User: The target is a DUF2249 domain-containing protein from Mesorhizobium: MMVYDVRRLASANKDSAILSMFDGLHTGEAVQVVCDFDPSRLERKFRAFFAEGYEWTCLRSGPPDWHIEIGKISTLPECGCK

The starting antibody Fv, with heavy (HC) and light (LC) chains each numbered sequentially, is: VH: QVQLKESGPGLVAPSQSLSITCTVSGFSLTSYGVNWVRQPPGKGLEWLGMITKSGSTSYNSALKSRLSISKDNSKSQVFLKMNSLHTDDTARYYCARDNRRGLDYWGQGTTLTVSS VL: DIQMTQSPASLSASVGETVTITCRASGNEDVVVAWYQQKQGKSPQLLVYYDTMLADGVPSRFSGSGSGTQYSLKINSLQPEDFGSYYCQHSDSTTSTFGGGTKLEIK

This is the structural model for those sequences.
Amino acid sequence: MMVYDVRRLASANKDSAILSMFDGLHTGEAVQVVCDFDPSRLERKFRAFFAEGYEWTCLRSGPPDWHIEIGKISTLPECGCK
Amino acid sequence: QVQLKESGPGLVAPSQSLSITCTVSGFSLTSYGVNWVRQPPGKGLEWLGMITKSGSTSYNSALKSRLSISKDNSKSQVFLKMNSLHTDDTARYYCARDNRRGLDYWGQGTTLTVSS
Amino acid sequence: DIQMTQSPASLSASVGETVTITCRASGNEDVVVAWYQQKQGKSPQLLVYYDTMLADGVPSRFSGSGSGTQYSLKINSLQPEDFGSYYCQHSDSTTSTFGGGTKLEIK
């Protein structure tokens, strides 16, 4: 399982980096994300944009750091993803 | 060489129906969705709807009752149909490839004029 | 559907200036934003996706920013080729909405 640590990125880029990483996953793949901010707003973006195509598991709740497993899934090959 | 090209009737009368065809090359319609966007003369972009790679469709809620999008994967064609045309539907109509990040390739657009 | 209120509607600026264009999403929903450039007589081109990511070939003087309901496109050190219209776009898994556009003209 890959670990993606975004803590050293500029604050303005952290959401976008995680969105871009997820976009690059194949179905069935997952990544552990380590971040230094509360990711609850980012999960709302995932729900709005990716709908049911993701899994989100909080492995460690901060502060100071949050560890989240984000997986790419599909309930059907033709789900409502763009 | 990803390309999209729109073709349509150019001029139609009010109350009639529009059919525009988007022909794509350089990618498969089973791998990417296509969106339809229009632009009235001198105005901004208006999203009309889309068809996903799997064939699911969604539409601008204000226009949904008049729009239908379909495709033929084997012919590399996407179709936009719009019923009950008004003069306000006069615009340039674009199709664009959806790479799930944004609309990364656009056709040149085709002009529709609705005039009595 | 979410509405995207884009401002300003038009803007005059000189080469070398820095400009900022904004979009605000209706309601309290978090959105994912893309930005497009349209030069006169041409089709739109994708500039920014996922709020801040530059599309391939886009100069680094362009930058996207924002969170929640408010998003911005900033163009540092304007070049002659940057004049034209700019549009933000929100998308979710089912629908999409463009902002009203900003026409950027040379002063």

Advisor: All structures and binding effects here are computed, not measured.

User: The first trial is HC R100N with LC Y50F. HC R100, in CDR-H3, grazes the target's F49 and F50. LC Y50, in CDR-L2, lies against target L19, S20, D23 and F49 and hydrogen-bonds to S16 and D23. Would these changes strengthen the grip?

Advisor: Yes, predicted binding strengthens, making this the current lead. LC F50 loses the D23 hydrogen bond, keeps the other contacts and adds target F50, while HC N100 makes only glancing contacts. Removing the hydroxyl may suit this partly hydrophobic patch, though the trial doesn't separate the changes.

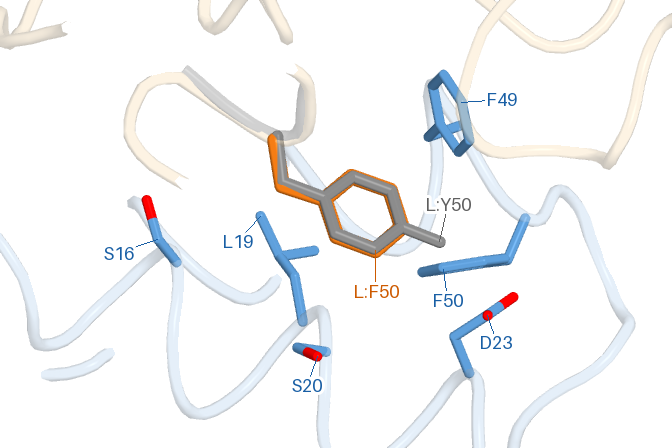
LC Y50F is shown with the old side chain gray, the new one orange, and target S16, L19, S20, D23, F49 and F50 blue. These views use one predicted model apiece and draw its polar contacts as dashes; only those that persist from model to model count as bonds in the text.

User: Would you expect LC F50I, in that same patch, to help engagement?

Advisor: No, it should hinder it severely. No reliable bound structure emerges, perhaps because branched isoleucine cannot reproduce the ring's flat packing surface.

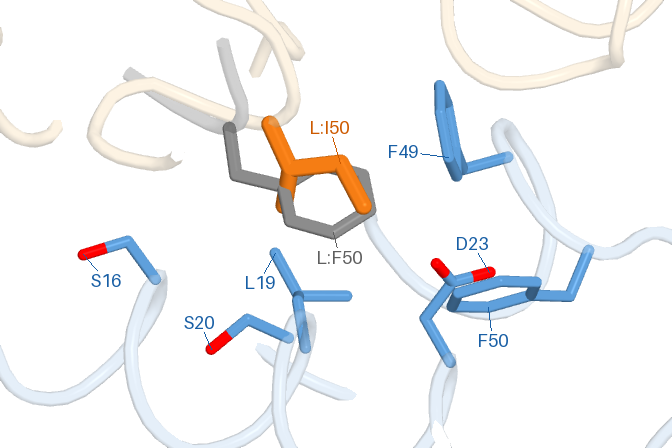
LC F50I is shown with target S16, L19, S20, D23, F49 and F50.

User: Where does LC F50H, which puts a different ring there, land relative to the current lead?

Advisor: Far below it in predicted binding, again without a dependable pose. Histidine is probably too small and polar beside target L19, F49 and F50.

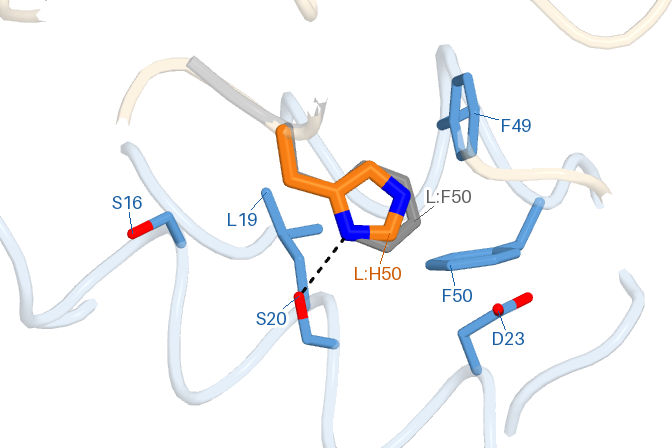
LC F50H appears beside target S16, L19, S20, D23, F49 and F50.

User: Next is HC G33A/T57A with LC E29D/D30E. LC D30, in CDR-L1, forms salt bridges with target R41 and R44 and touches K45. HC G33 brushes target K82, and the others make no lasting contact. Would this disrupt binding?

Advisor: No, it enhances predicted binding, and all four changes carry forward. LC E30 rests against target R41 and K45 without those salt bridges, HC A33 still brushes target K82, and LC S91 now meets target F49. These contacts don't clearly explain the gain, and no single change can take credit.

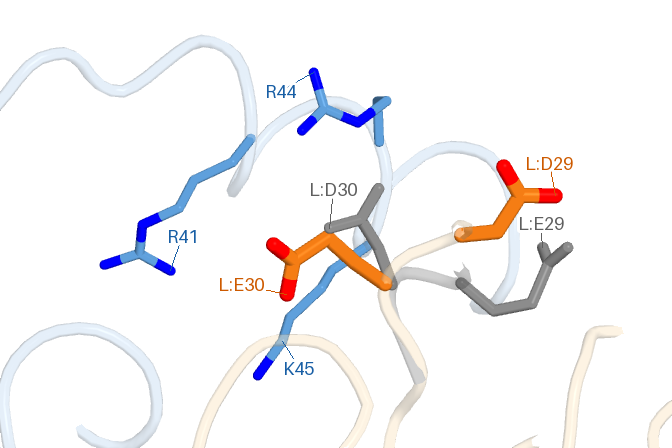
LC E29D/D30E is shown with target R41, R44 and K45.

User: On this background, LC F50 still sits against target L19, F49 and F50. Is LC F50I going to bind worse?

Advisor: Yes, far worse by prediction, with no trustworthy pose. The changes elsewhere apparently don't relieve the need for phenylalanine.

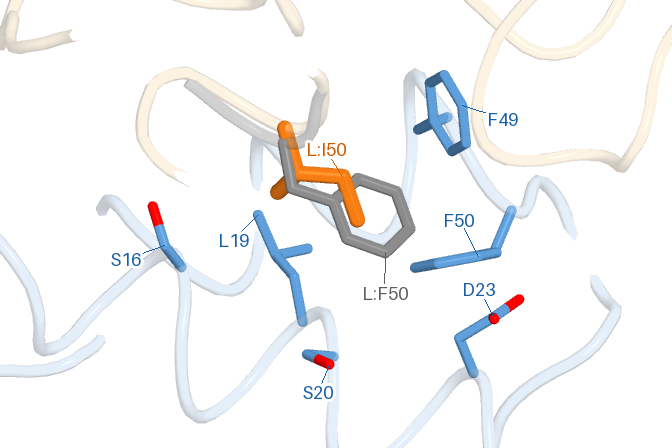
LC F50I is laid onto the earlier design's pose, with target S16, L19, S20, D23, F49 and F50.

User: LC D92, in CDR-L3, touches target A48. Would LC D92Q strengthen the grip?

Advisor: No, modelled binding stays roughly where it was, so aspartate remains. Glutamine touches target A48 too, suggesting that this contact doesn't need a charge.

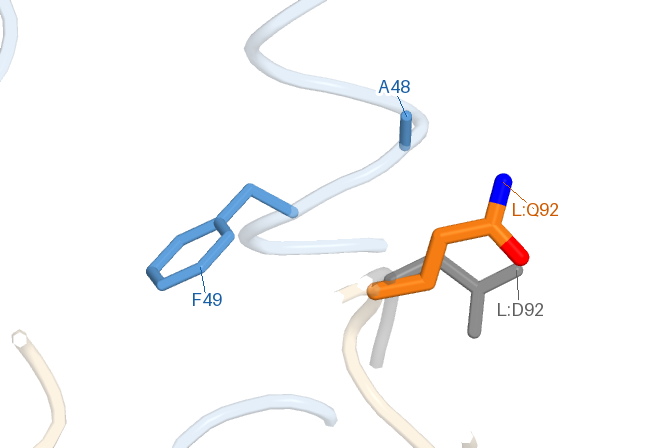
LC D92Q appears beside target A48 and F49.

User: HC N100 skims target D23, F49, F50 and K82, while LC S91, in CDR-L3, contacts target F49. Would you expect HC N100F with LC S91N to help?

Advisor: No, the pair should hinder engagement, and it is dropped. HC F100 presses against target F49, F50 and K82, and LC N91 still meets target F49. However, packing is lost between HC R101 and target D23, and between LC F50 and target F50. The added ring may crowd its neighbours, though either change could be responsible.

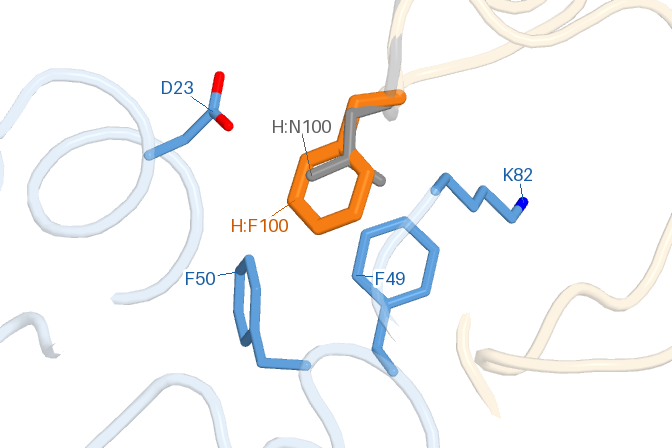
HC N100F is shown with target D23, F49, F50 and K82.

User: Where does HC N100R land, restoring the original arginine at that lightly engaged position?

Advisor: On par with the current lead in the predictions, so asparagine stays. Arginine leans on target F50, while LC F50 loses that contact and some nearby packing goes. The tie suggests that LC Y50F drove the first trial's gain, although the background has since changed.

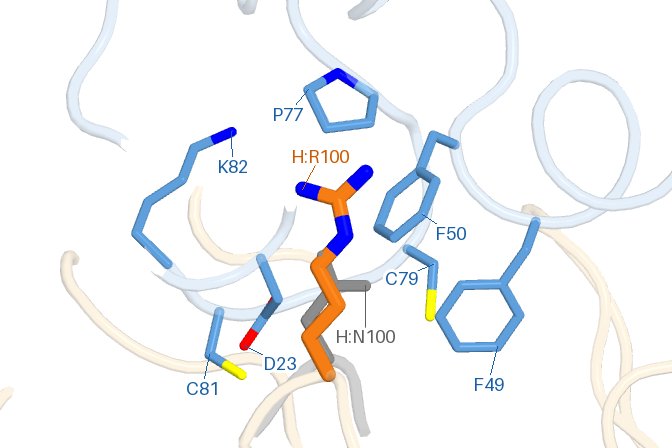
HC N100R appears with target D23, F49, F50, P77, C79, C81 and K82.

User: Would LC F50W, enlarging the ring against target L19, F49 and F50, disrupt binding?

Advisor: Yes, predicted binding is badly disrupted, and the binder cannot be placed with confidence. Tryptophan is probably too bulky. Together with isoleucine and histidine, it suggests that neither hydrophobicity nor aromaticity suffices without a matching shape.

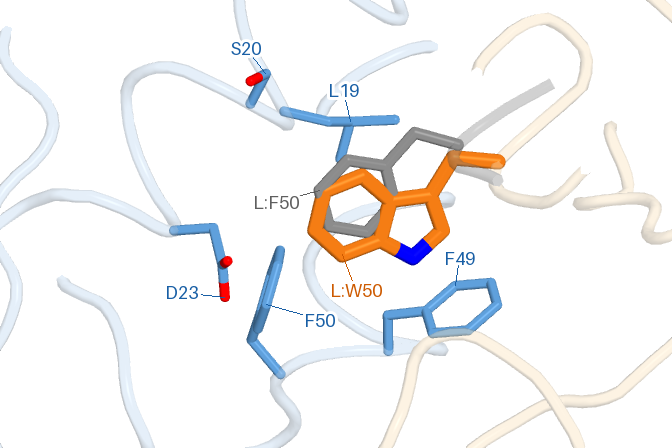
LC F50W is shown with target L19, S20, D23, F49 and F50.

User: HC N99, in CDR-H3, has no consistent target contact. Is HC N99G going to bind worse?

Advisor: No, it is predicted to bind far better and becomes the current lead. Glycine itself only grazes target D23, but neighbouring HC N100 now hydrogen-bonds to that residue and packs against target F49. HC S54 also bonds to the backbone of target P77. Glycine's small size and backbone freedom may let the loop settle more closely.

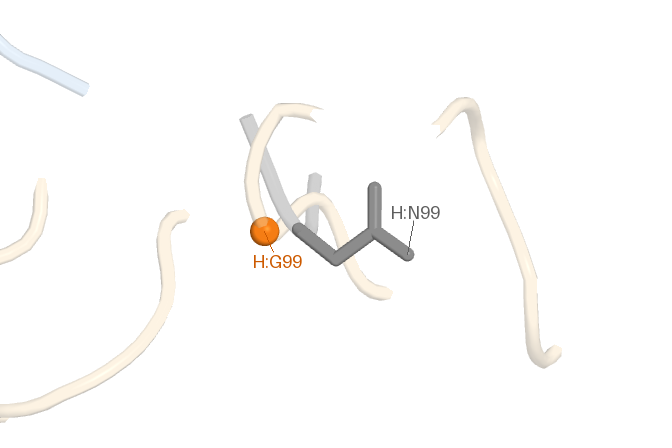
HC N99G is shown with no target residue near enough to draw.

User: HC M50, in CDR-H2, touches target K82, and LC D51, in CDR-L2, forms a salt bridge with target K45. Would HC M50W with LC D51S strengthen the grip?

Advisor: No, the modelled grip weakens, so neither is kept. HC W50 still touches target K82, but LC S51 merely brushes target S16. Target K45 loses the salt bridge, its packing with LC V32 and a hydrogen bond from LC Y71. That is a plausible cause, though the tryptophan may contribute.

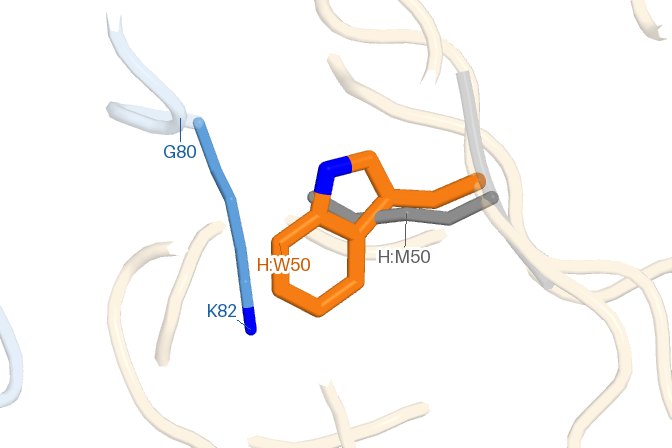
HC M50W appears beside target G80 and K82.

User: LC S91 lies against target F49, and LC D92 now only skims target A48, F49 and K82. Would you expect LC S91V/D92E to help?

Advisor: No, predicted engagement seems unaffected, and the current lead stands. LC V91 keeps the contact with target F49, and LC E92 rests on target A48. Both positions appear to tolerate modest changes.

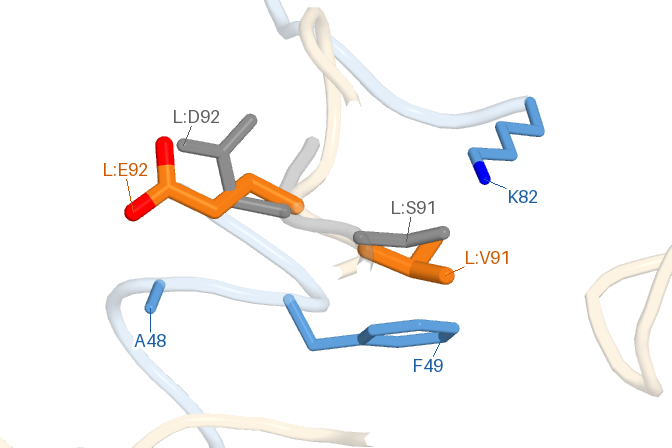
LC S91V/D92E is shown with target A48, F49 and K82.

User: With LC D51 paired to target K45 and LC S91 on target F49, where does LC D51E/S91Y land?

Advisor: Far below the current lead, as computed. Both contacts survive, but LC E30 leaves target R44, pairs with K45 and comes near the target's like-charged D15. LC Y71 also loses its bond to target K45. The larger side chains may distort this charged network, though their effects can't be separated.

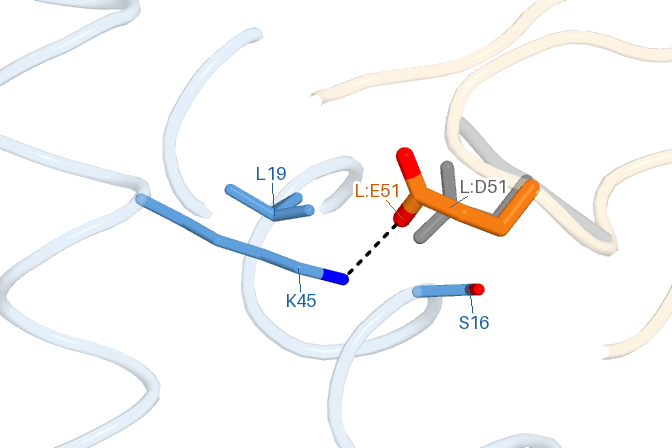
LC D51E appears with target S16, L19 and K45.

User: LC F50 holds the same patch around target L19 and F49 with HC G99 in place. Would LC F50W disrupt binding here?

Advisor: Yes, the prediction is again severe disruption, with no credible pose. The altered heavy-chain loop seemingly makes no room for tryptophan.

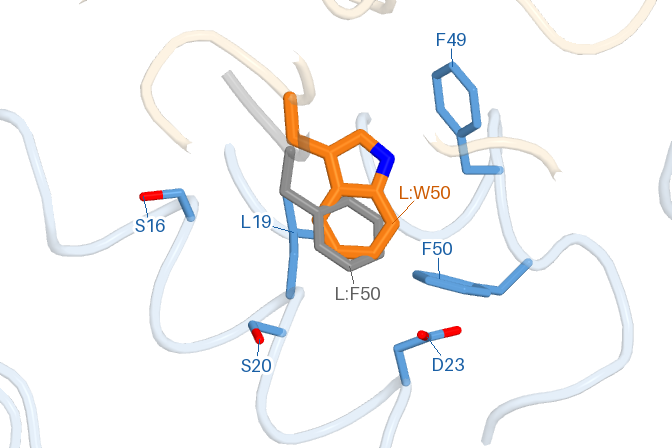
LC F50W is shown with target S16, L19, S20, D23, F49 and F50.

User: LC M53, in CDR-L2, rests on target S16. Is LC M53L going to bind worse?

Advisor: No, it is expected to bind better and becomes the current lead. Leucine keeps that contact, and LC E30 regains packing with target R41, while some contacts elsewhere disappear, including the HC S54 bond to target P77. The contacts don't explain the gain well, but less flexible leucine may be easier to hold in place.

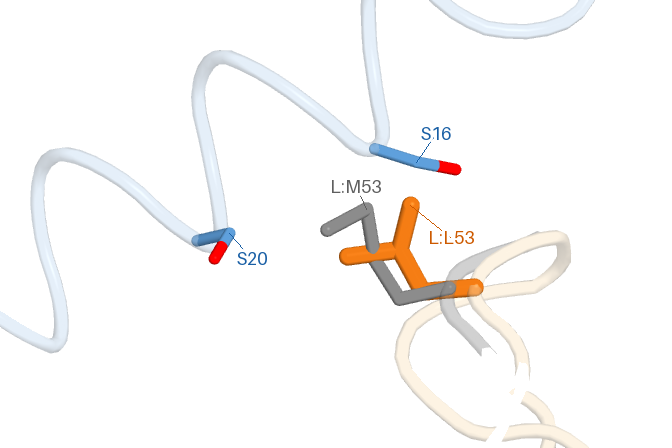
LC M53L appears beside target S16 and S20.

User: HC R101, in CDR-H3, hydrogen-bonds to target S20 and forms a salt bridge with D23. LC F50 touches both of those and the adjoining hydrophobic patch. Would HC R101E with LC F50Y strengthen the grip?

Advisor: No, the predicted grip weakens greatly, with no reliable pose, and neither change is kept. Glutamate would probably repel target D23. Tyrosine gave a bound pose in the starting design, so the charge reversal is the likelier cause, although it isn't tested alone.

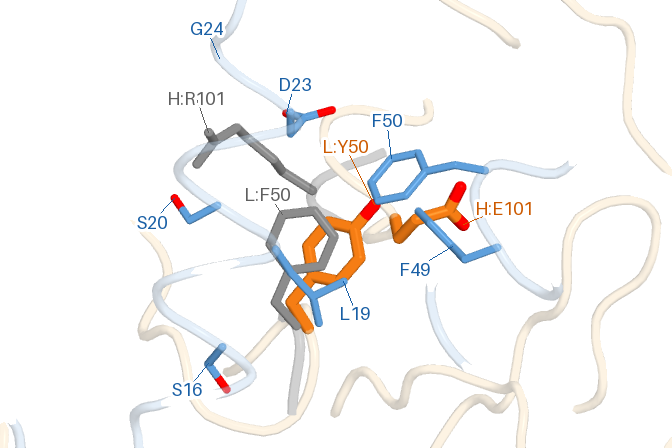
HC R101E and LC F50Y are laid onto the earlier design's pose, with target S16, L19, S20, D23, G24, F49 and F50.

User: Which design is best overall?

Advisor: The one carrying HC G33A/T57A/N99G/R100N and LC E29D/D30E/Y50F/M53L. It has a confidently modelled interface and is predicted to bind far better than the start.

Its sequence is: VH: QVQLKESGPGLVAPSQSLSITCTVSGFSLTSYAVNWVRQPPGKGLEWLGMITKSGSASYNSALKSRLSISKDNSKSQVFLKMNSLHTDDTARYYCARDGNRGLDYWGQGTTLTVSS VL: DIQMTQSPASLSASVGETVTITCRASGNDEVVVAWYQQKQGKSPQLLVYFDTLLADGVPSRFSGSGSGTQYSLKINSLQPEDFGSYYCQHSDSTTSTFGGGTKLEIK

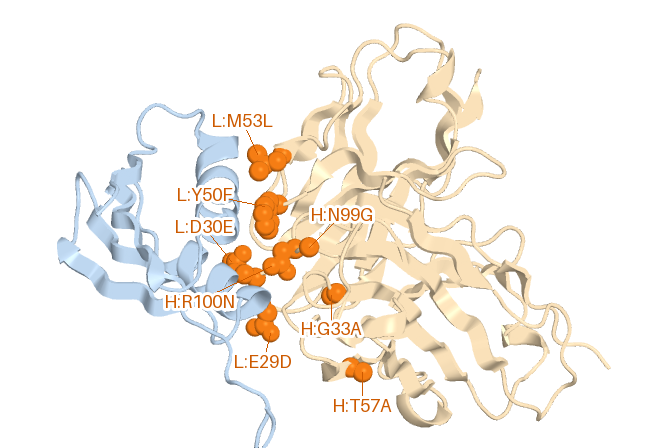
The whole final complex is shown with the target pale blue, the binder pale orange, and side chains that differ from the start as orange spheres.

User: What does this target want from a binder?

Advisor: The predictions favor phenylalanine at LC 50, against target L19, S20, D23, F49 and F50, with leucine at LC 53 beside target S16. In CDR-H3, they favor glycine at HC 99, which seems to help HC N100 reach target D23 and F49, and a positive HC R101 facing target S20 and D23.

The target's basic residues are met by acidic ones. In the final model, LC E30 forms salt bridges with target R41 and R44, while LC D51 pairs with target K45, supported by framework residue LC Y71. CDR-L3 covers target A48 and F49 and looks more tolerant, accepting serine or valine at LC 91 and an acid or amide at LC 92.

The predictions argue most clearly against isoleucine, histidine or tryptophan at LC 50. With less certainty, because these changes came in pairs, they also disfavor reversing the charge at HC 101, neutralizing or lengthening LC D51, and placing large rings at HC 50, HC 100 or LC 91.